# Side-chain swaps in an antibody Fv against a Clostridium DUF4351 protein

The target was a DUF4351 domain-containing protein from Clostridium: MTDLGKSLIQEGIEKGKAEGIEEGKAELLIKQLMKKFKKVPNEYKEKIKTLPKETIELIAIDIFELNSVEELERYF

Starting Fv, numbered sequentially along each chain: VH: EVQLVQSGAEVKKPGESLKISCKGSGYSFTSYYIGWVRQMPGKGLEWMGIIYPGDSDTRYSPSFQGQVTISADKSISTAYLQWSSLKASDTAMYYCARLAQRETYYEFWGQGTLVTVSS VL: DIQMTQSPSSLSASVGDRVTITCRASQSIFSFLNWYQQKPGKAPKLLIYAASNLQSGVPSRFSGSGSGTDFTLTISSLQPEDFATYYCQQQTLFRSTFGQGTKVEVK

Co-folded model of the target and the binder:
């Protein structure tokens, strides 16, 4: 394995870990929203999966103040 | 230049109504949240609530829910804070402030409106 | 609701001193913590946003640190214009709480 090949493998590992952490936060938030609202439209689930970490965290703080799932649109 | 200009000081008696204003200029009024903050004499800052003038979505601190009304008139780029019946304990300085776009901090502040409620 | 506790409530300091003010949240607020400065008769002025970001035009002697529940504002070398009251604030779209304030006075 070349030095370039080793470097590309390590970059792939670090990127995968960062993406996995963000995906885990989004999945947890979706589960919390489904527990609160019983239904979360698939459109909203998909938008949440693409949100920055900071926006997912923002929703997580505000979740108890949400009156409906449609209020998620403020974050998109 | 972004500016928030508040209405002038008020001297009122208990039981009277009052509506104070905060006029925004130099930006798209309907695209930014406006918050209201109370400061009682010699006391700290207290967050009262927030409005999005684009659709009038309004949220209140639990301490102020049912005590005041926050509203906006987007045709004149003005947000309002209103009491139907003032109490002596409403004596305070009231600030409006604008959130930075898509952020959670108050970047611009009005100069404040002093409200004095006394017999 | 989220409570914000500042410490100390007041302090006396001299020009040139390093000043540290702490703020504690009753639950994790991640990094949604701001610091404001207020002088008598004036509106608050934003110093630090998102725990550690220095607002434009604010001198570099101001810095913020922390995340989760414990946050610190530091003034590395106090200047005469820094005697004021400082507030931490948790802010999201629908929730906000100010700390009770810390008055920094001349010794």
């Amino acid at each position: 394995m070349t030095d370039l090949g080793k470097s590309l493998i390590q970059e792939g590992i670090e990127k995968g870990k960062a993406e996995g952490i963000e995906e885990g936060k989004a999945e947890l938030l979706i589960k919390q929203l489904m527990k609160k609202f019983k239904k979360v439209p698939n459109e909203y689930k998909e938008k949440i999966k693409t949100l920055p970490k900071e926006t997912i965290e923002l929703i997580a703080i505000d979740i108890f103040e949400l009156n409906s799932v449609e209020e998620l649109e403020r974050y998109f | 230049e972004v500016q928030l200009v508040q209405s002038g000081a008020e001297v009122k008696k208990p039981g009277e109504s009052l509506k104070i204003s905060c006029k925004g200029s130099g930006y798209s009024f309907t695209s930014y949240y406006i918050g209201w903050v109370r400061q009682m004499p010699g006391k700290g800052l207290e967050w009262m609530g927030i409005i999005y003038p684009g659709d009038s979505d309004t949220r209140y601190s639990p301490s102020f829910q049912g005590q005041v009304t926050i509203s906006a008139d987007k045709s004149i780029s003005t947000a309002y804070l209103q009491w139907s019946s003032l109490k002596a304990s409403d004596t305070a300085m009231y600030y409006c402030a604008r959130l930075a776009q898509r952020e959670t901090y108050y970047e611009f502040w009005g100069q404040g409106t002093l409200v004095t409620v006394s017999s | 609701d989220i409570q914000m506790t500042q410490s100390p409530s007041s302090l006396s300091a001299s020009v040139g001193d390093r000043v540290t003010i702490t703020c504690r949240a009753s639950q994790s607020i991640f990094s949604f913590l701001n610091w404001y400065q207020q002088k008598p008769g004036k509106a608050p002025k934003l110093l630090i946003y998102a725990a550690s970001n220095l607002q434009s035009g604010v001198p570099s002697r101001f810095s913020g640190s922390g995340s989760g529940t414990d946050f610190t504002l530091t003034i590395s070398s106090l200047q005469p214009e820094d005697f004021a009251t400082y507030y931490c604030q948790q802010q999201t779209l629908f929730r906000s709480t100010f700390g009770q304030g810390t008055k920094v006075e001349v010794k």

All structures and binding outcomes here were computed, and none was measured.

## 1. VL F30Y/T92I

The predicted effect of VL F30Y/T92I was strongly negative. In the starting design, the first incumbent, VL Phe30 (CDR-L1) lay against target Glu57 and Ile61, while VL Thr92 (CDR-L3) touched target Leu58 and Ile61 and hydrogen-bonded to Asp62. Isoleucine lacks the hydroxyl for that bond, a possible cause, but the mutant could not be placed reliably.

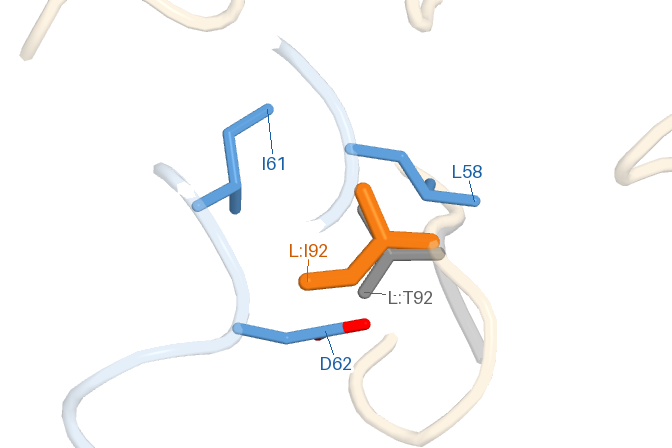
VL T92I on the incumbent's pose near target Leu58, Ile61 and Asp62, with the old side chain gray, the new one orange and target residues blue. Throughout, dashed lines are the polar contacts of just the one model drawn; the discussion ignores those that don't recur across predictions.

## 2. VH R59N, VL L93W

VH R59N with VL L93W ranked far lower. VH Arg59 (CDR-H2) had formed a salt bridge with target Glu71 and a hydrogen bond to the Glu65 backbone. VL Leu93 had rested on target Tyr75, its backbone bonded to Asp62. No dependable pose emerged, and tryptophan may have been too bulky.

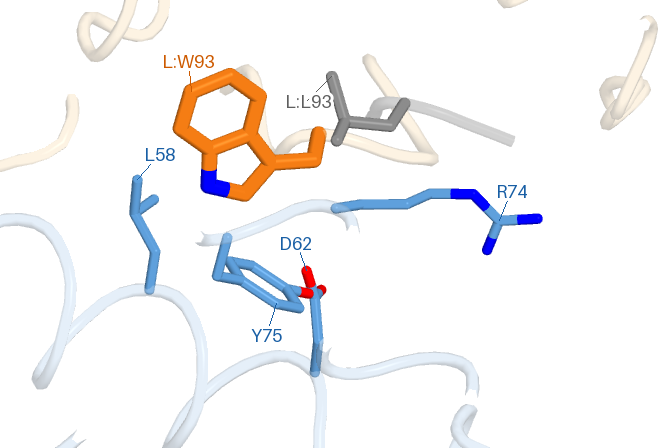
VL L93W beside target Leu58, Asp62, Arg74 and Tyr75.

## 3. VL T92Y/L93F

With VL T92Y/L93F, the modelled interaction became much weaker. Aromatic rings replaced both neighbours that had hydrogen-bonded to target Asp62. They plausibly crowded the target helix, although the mutant's position was too uncertain to show this.

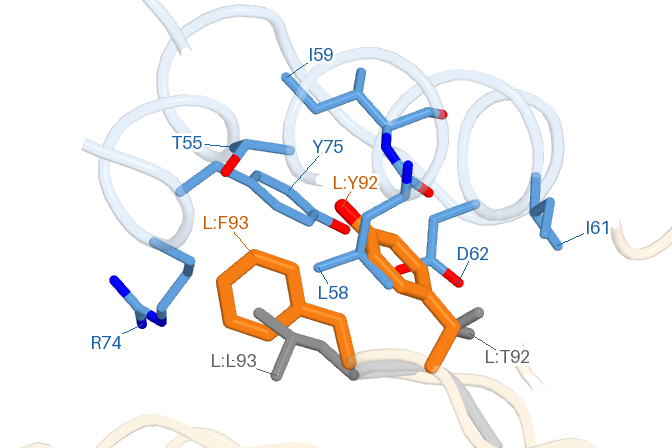
VL T92Y/L93F on the incumbent's pose near target Leu58, Ile61, Asp62 and Tyr75.

## 4. VL F30R/L93N

VL F30R/L93N was expected to reduce affinity sharply, and it gave no trustworthy complex. Polar side chains replaced the hydrophobic ones covering target Ile61 and Tyr75. Any attraction between arginine and target Glu57 apparently failed to compensate.

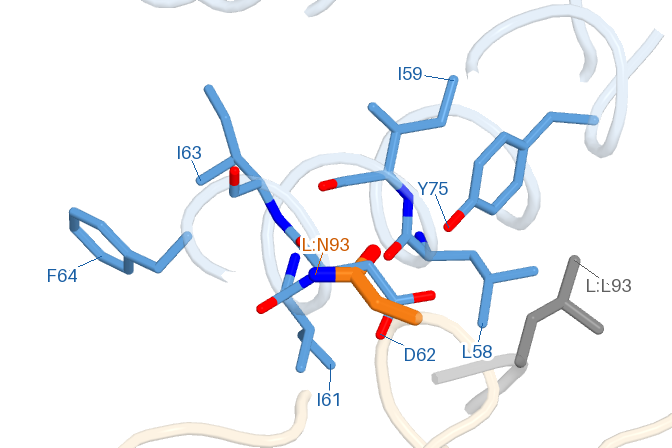
VL L93N on the incumbent's pose near target Leu58, Asp62 and Tyr75.

## 5. VH D55G, VL F94L

VH D55G with VL F94L ranked about level with the incumbent, which stayed. Glycine gave up the CDR-H2 salt bridge from VH Asp55 to target Arg74. VL Leu94 kept phenylalanine's contacts with target Asp62 and Glu65 but exchanged Leu66 and Tyr75 for Arg74, which VH Arg59 also approached despite their like charges. Neither the bridge nor the ring seemed essential.

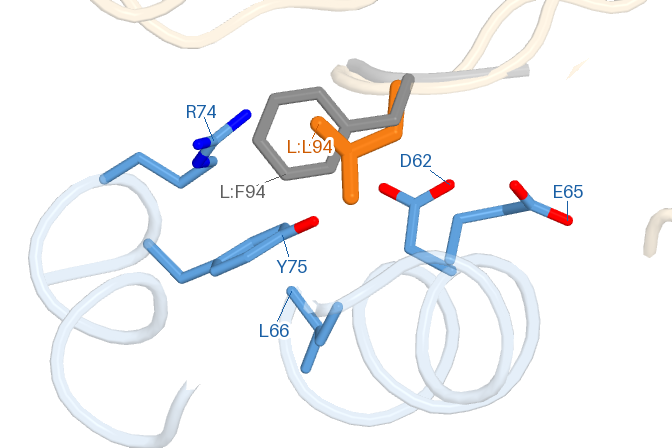
VL F94L among target Asp62, Glu65, Leu66, Arg74 and Tyr75.

## 6. VH D57E, VL T92R

For VH D57E with VL T92R, the predicted effect was heavily negative. VH Asp57 had paired with target Arg74, and glutamate kept the charge on a longer arm. Arginine probably fitted poorly where VL Thr92 had met target Leu58 and Ile61, but without a credible pose neither swap could be singled out.

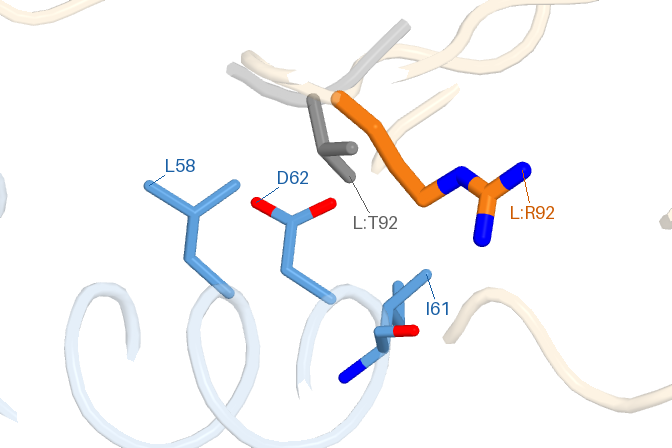
VL T92R on the incumbent's pose near target Leu58, Ile61 and Asp62.

## 7. VL F94K

VL F94K was expected to enhance affinity, and this mutant became the incumbent. Lysine lost the ring's contact with target Tyr75 but still lay along Asp62, Glu65 and Leu66, adding a salt bridge to Glu71 and a backbone hydrogen bond to Asp62. A positive charge appeared to suit this acidic patch, even with target Arg74 close by.

Elsewhere, VH Tyr33 and Tyr52 settled against target Arg74, VL Leu93 reached target Leu58, and VH Asp57 lost its salt bridge.

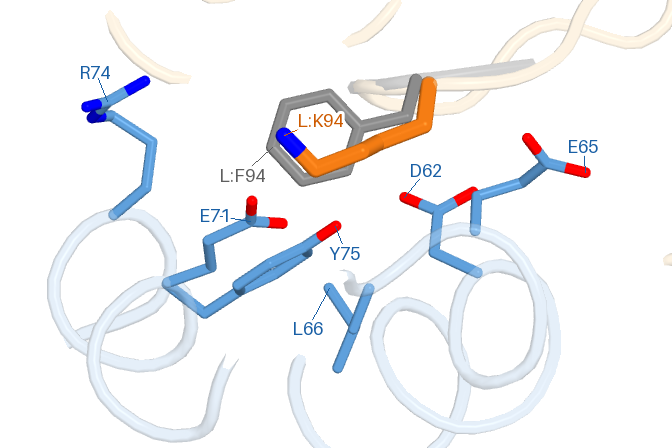
VL F94K among target Asp62, Glu65, Leu66, Glu71, Arg74 and Tyr75.

## 8. VH D57G/R59S

The modelled interaction grew stronger with VH D57G/R59S, which was carried forward. VH Asp57 had been left near the like-charged target Glu71, whereas glycine only grazed Arg74. Serine surrendered the bonds from VH Arg59 to target Glu71 and the Glu65 backbone.

VL Lys94 took up a bond to that backbone, VL Leu93 reached target Arg74, and VH Arg102 bonded to the target Phe76 backbone. The pair may have relieved repulsion and made room for the lysine.

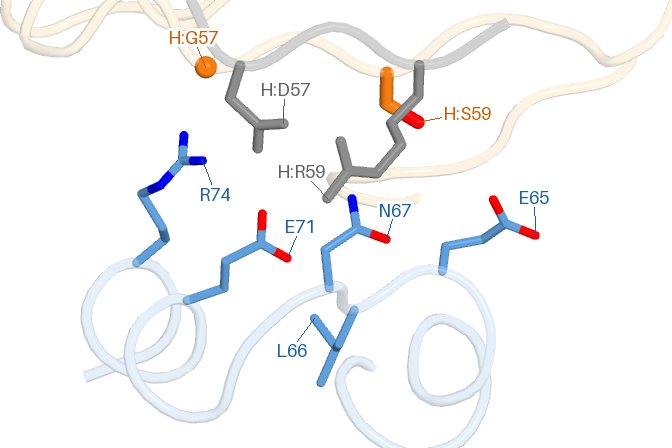
VH D57G/R59S near target Glu65, Asn67, Glu71 and Arg74.

## 9. VH D55F, VL K94R

VH D55F with VL K94R ranked far below the incumbent. The Fv adopted a different pose: VH Phe55 lay on target Glu54 and Leu58 instead of pairing with Arg74, and VL Arg94 left the acidic patch for target Leu51, Pro52, Tyr75 and Phe76. Keeping the positive charge did not preserve the interface, though either swap could have driven the move.

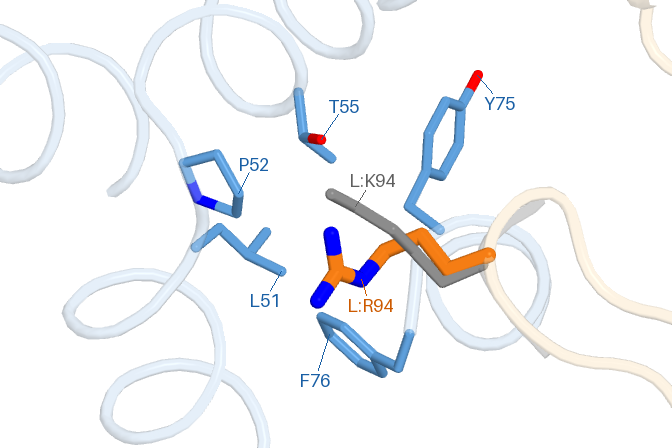
VL K94R near target Leu51, Pro52, Tyr75 and Phe76, with the incumbent laid onto the mutant's pose.

## 10. VH Y33R, VL F30D

A steep loss of affinity was predicted for VH Y33R with VL F30D, and the pose was unresolved. VH Tyr33 (CDR-H1) had only brushed target Arg74, while VL Phe30 had covered target Glu57 and Ile61. Each swap risked like-charge repulsion, with Arg74 and Glu57 respectively.

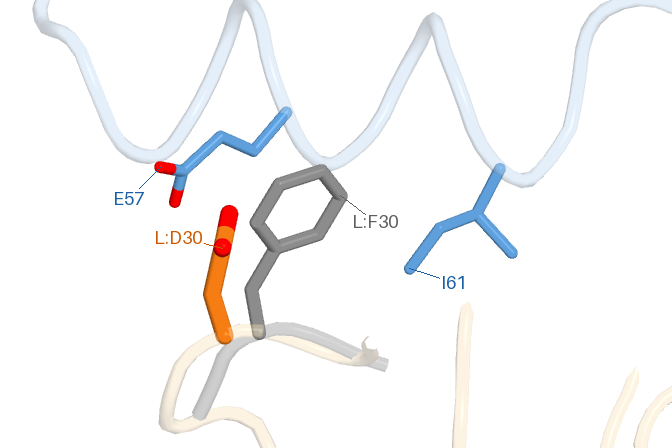
VL F30D on the incumbent's pose near target Glu57 and Ile61.

## 11. VL F30L/T92Y

VL F30L/T92Y made the modelled interaction far weaker, leaving no reliable placement. Leucine kept VL position 30 hydrophobic but offered target Ile61 less surface. Tyrosine again put a large ring where the compact VL Thr92 had fitted against target Leu58, Ile61 and Asp62.

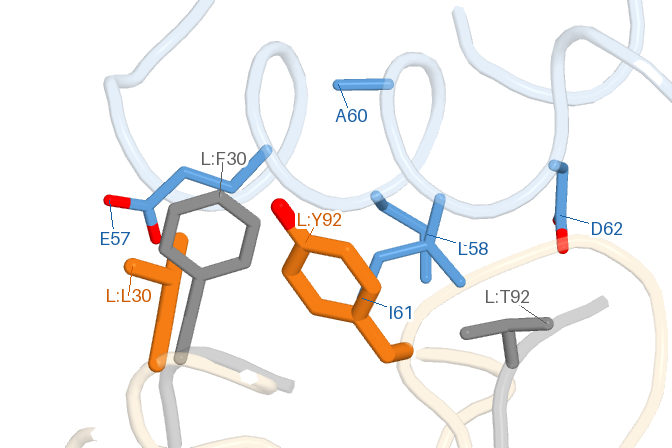
VL F30L/T92Y on the incumbent's pose near target Glu57, Leu58, Ile61 and Asp62.

## 12. VL Q90N/S96A

The predicted effect of VL Q90N/S96A was positive, making this mutant the incumbent. VL Gln90 had scarcely reached target Ile61, and neither VL Ser96 nor the two new residues made steady target contact. Nearby, VL Arg95 traded its hydrogen bond to the target Ile61 backbone for a salt bridge with Glu65. The swaps may therefore have acted indirectly, by adjusting CDR-L3.

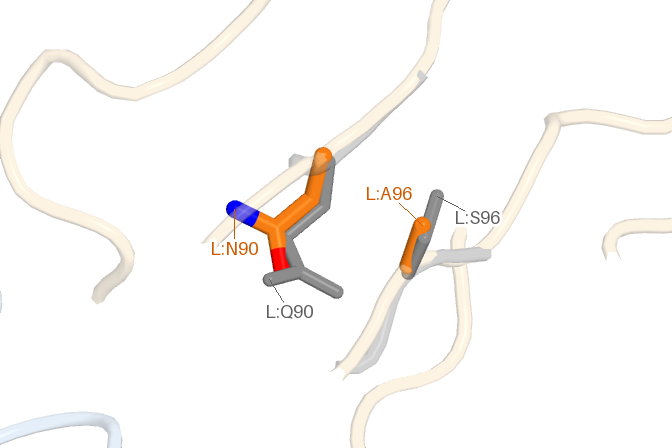
VL Q90N/S96A with the previous design laid onto the mutant's pose and no target residue close enough to draw.

## 13. VL F30T/L93F

VL F30T/L93F ranked much lower and could not be positioned with confidence. Threonine removed the ring covering target Glu57 and Ile61. Phenylalanine may also have been too broad for the site where VL Leu93 met target Leu58, Arg74 and Tyr75.

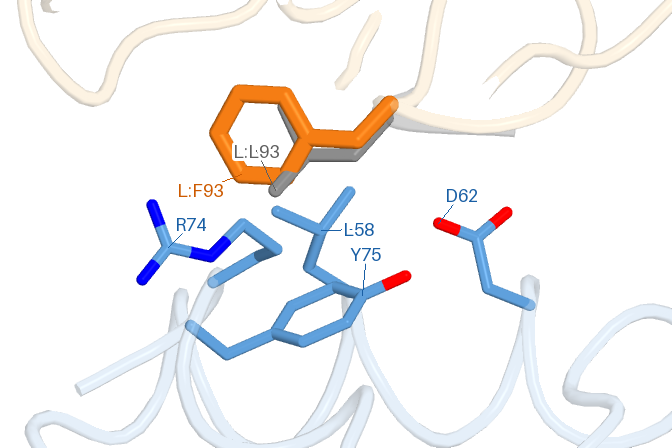
VL L93F on the incumbent's pose near target Leu58, Asp62, Arg74 and Tyr75.

## 14. VL L93W/R95L

VL L93W/R95L was expected to reduce affinity greatly. Leucine could not reproduce the salt bridge from VL Arg95 to target Glu65, and tryptophan added bulk by target Tyr75. With no convincing pose, both remained possible causes.

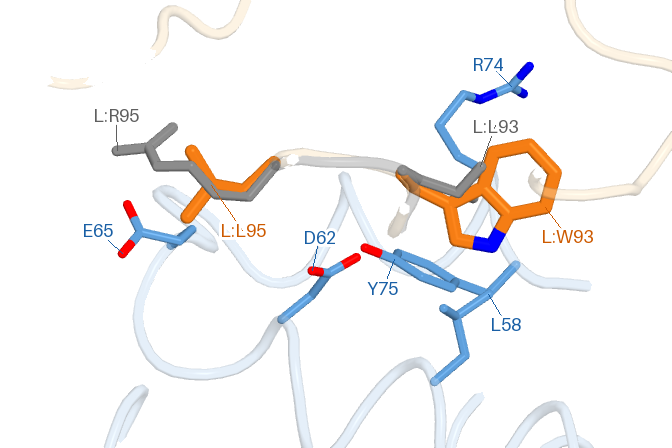
VL L93W/R95L on the incumbent's pose near target Leu58, Asp62, Glu65, Arg74 and Tyr75.

## 15. VH D55E, VL L93R

The modelled interaction weakened severely with VH D55E and VL L93R, and the pose was uncertain. VH Asp55 had by then been only marginally in touch with target Arg74. The likelier problem was arginine at VL 93, which brought positive charge to a partly hydrophobic site beside that same target residue.

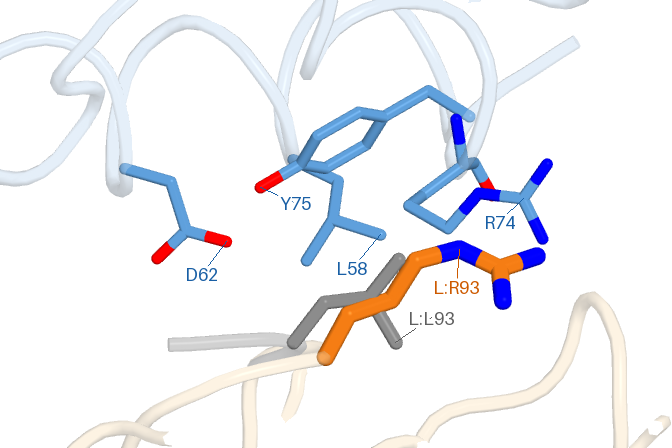
VL L93R on the incumbent's pose near target Leu58, Asp62, Arg74 and Tyr75.

## 16. VL F30M/R95K

VL F30M/R95K ranked far lower. Methionine still lay on target Glu57 and Ile61, but VL Lys95 lost arginine's salt bridge and merely skimmed target Ile61, Asp62 and Glu65. VL Thr92 also left target Ile61, and VL Lys94 lost its backbone bond to target Asp62, suggesting that CDR-L3 had loosened.

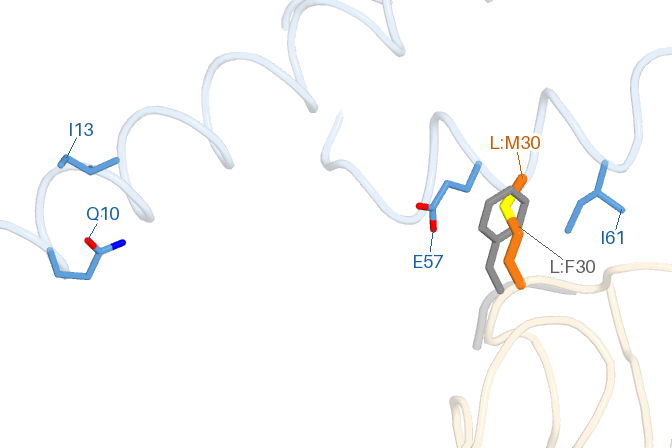
VL F30M near target Glu57 and Ile61.

## What this target wants from a binder

The best design carried VH D57G/R59S and VL Q90N/F94K/S96A. It ranked far above the start, with moderate confidence in its predicted interface.

Final sequence: VH: EVQLVQSGAEVKKPGESLKISCKGSGYSFTSYYIGWVRQMPGKGLEWMGIIYPGDSGTSYSPSFQGQVTISADKSISTAYLQWSSLKASDTAMYYCARLAQRETYYEFWGQGTLVTVSS VL: DIQMTQSPSSLSASVGDRVTITCRASQSIFSFLNWYQQKPGKAPKLLIYAASNLQSGVPSRFSGSGSGTDFTLTISSLQPEDFATYYCQNQTLKRATFGQGTKVEVK

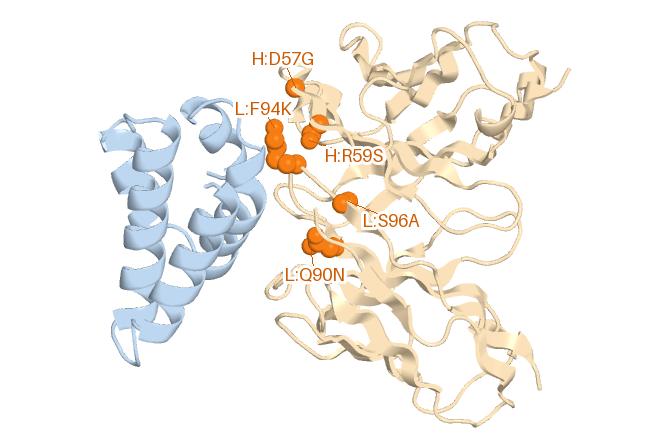
The final complex, with the target pale blue, the Fv pale orange and side chains differing from the start as orange spheres.

The predictions favored an interface carried mainly by VL. Phe30 and Phe32 covered the target helix around Glu57 and Ile61, with the small, hydrogen-bonding Thr92 and aliphatic Leu93 holding target Leu58 and Asp62. Positive side chains, VL Lys94 and Arg95, paired with target Glu71 and Glu65, and only the lysine's benefit was shown by a lone swap.

VH Tyr52 and Thr104 added packing on target Arg74 and Leu58, respectively. Small, uncharged residues were favored together at VH 57 and 59, as were asparagine and alanine at VL 90 and 96.

The predictions argued against replacing VL Phe30 or Arg95, enlarging VL Thr92, or putting aromatic or polar residues at VL 93. Every such mutant ranked far lower, but each carried two swaps, so the cost of any one remained an inference.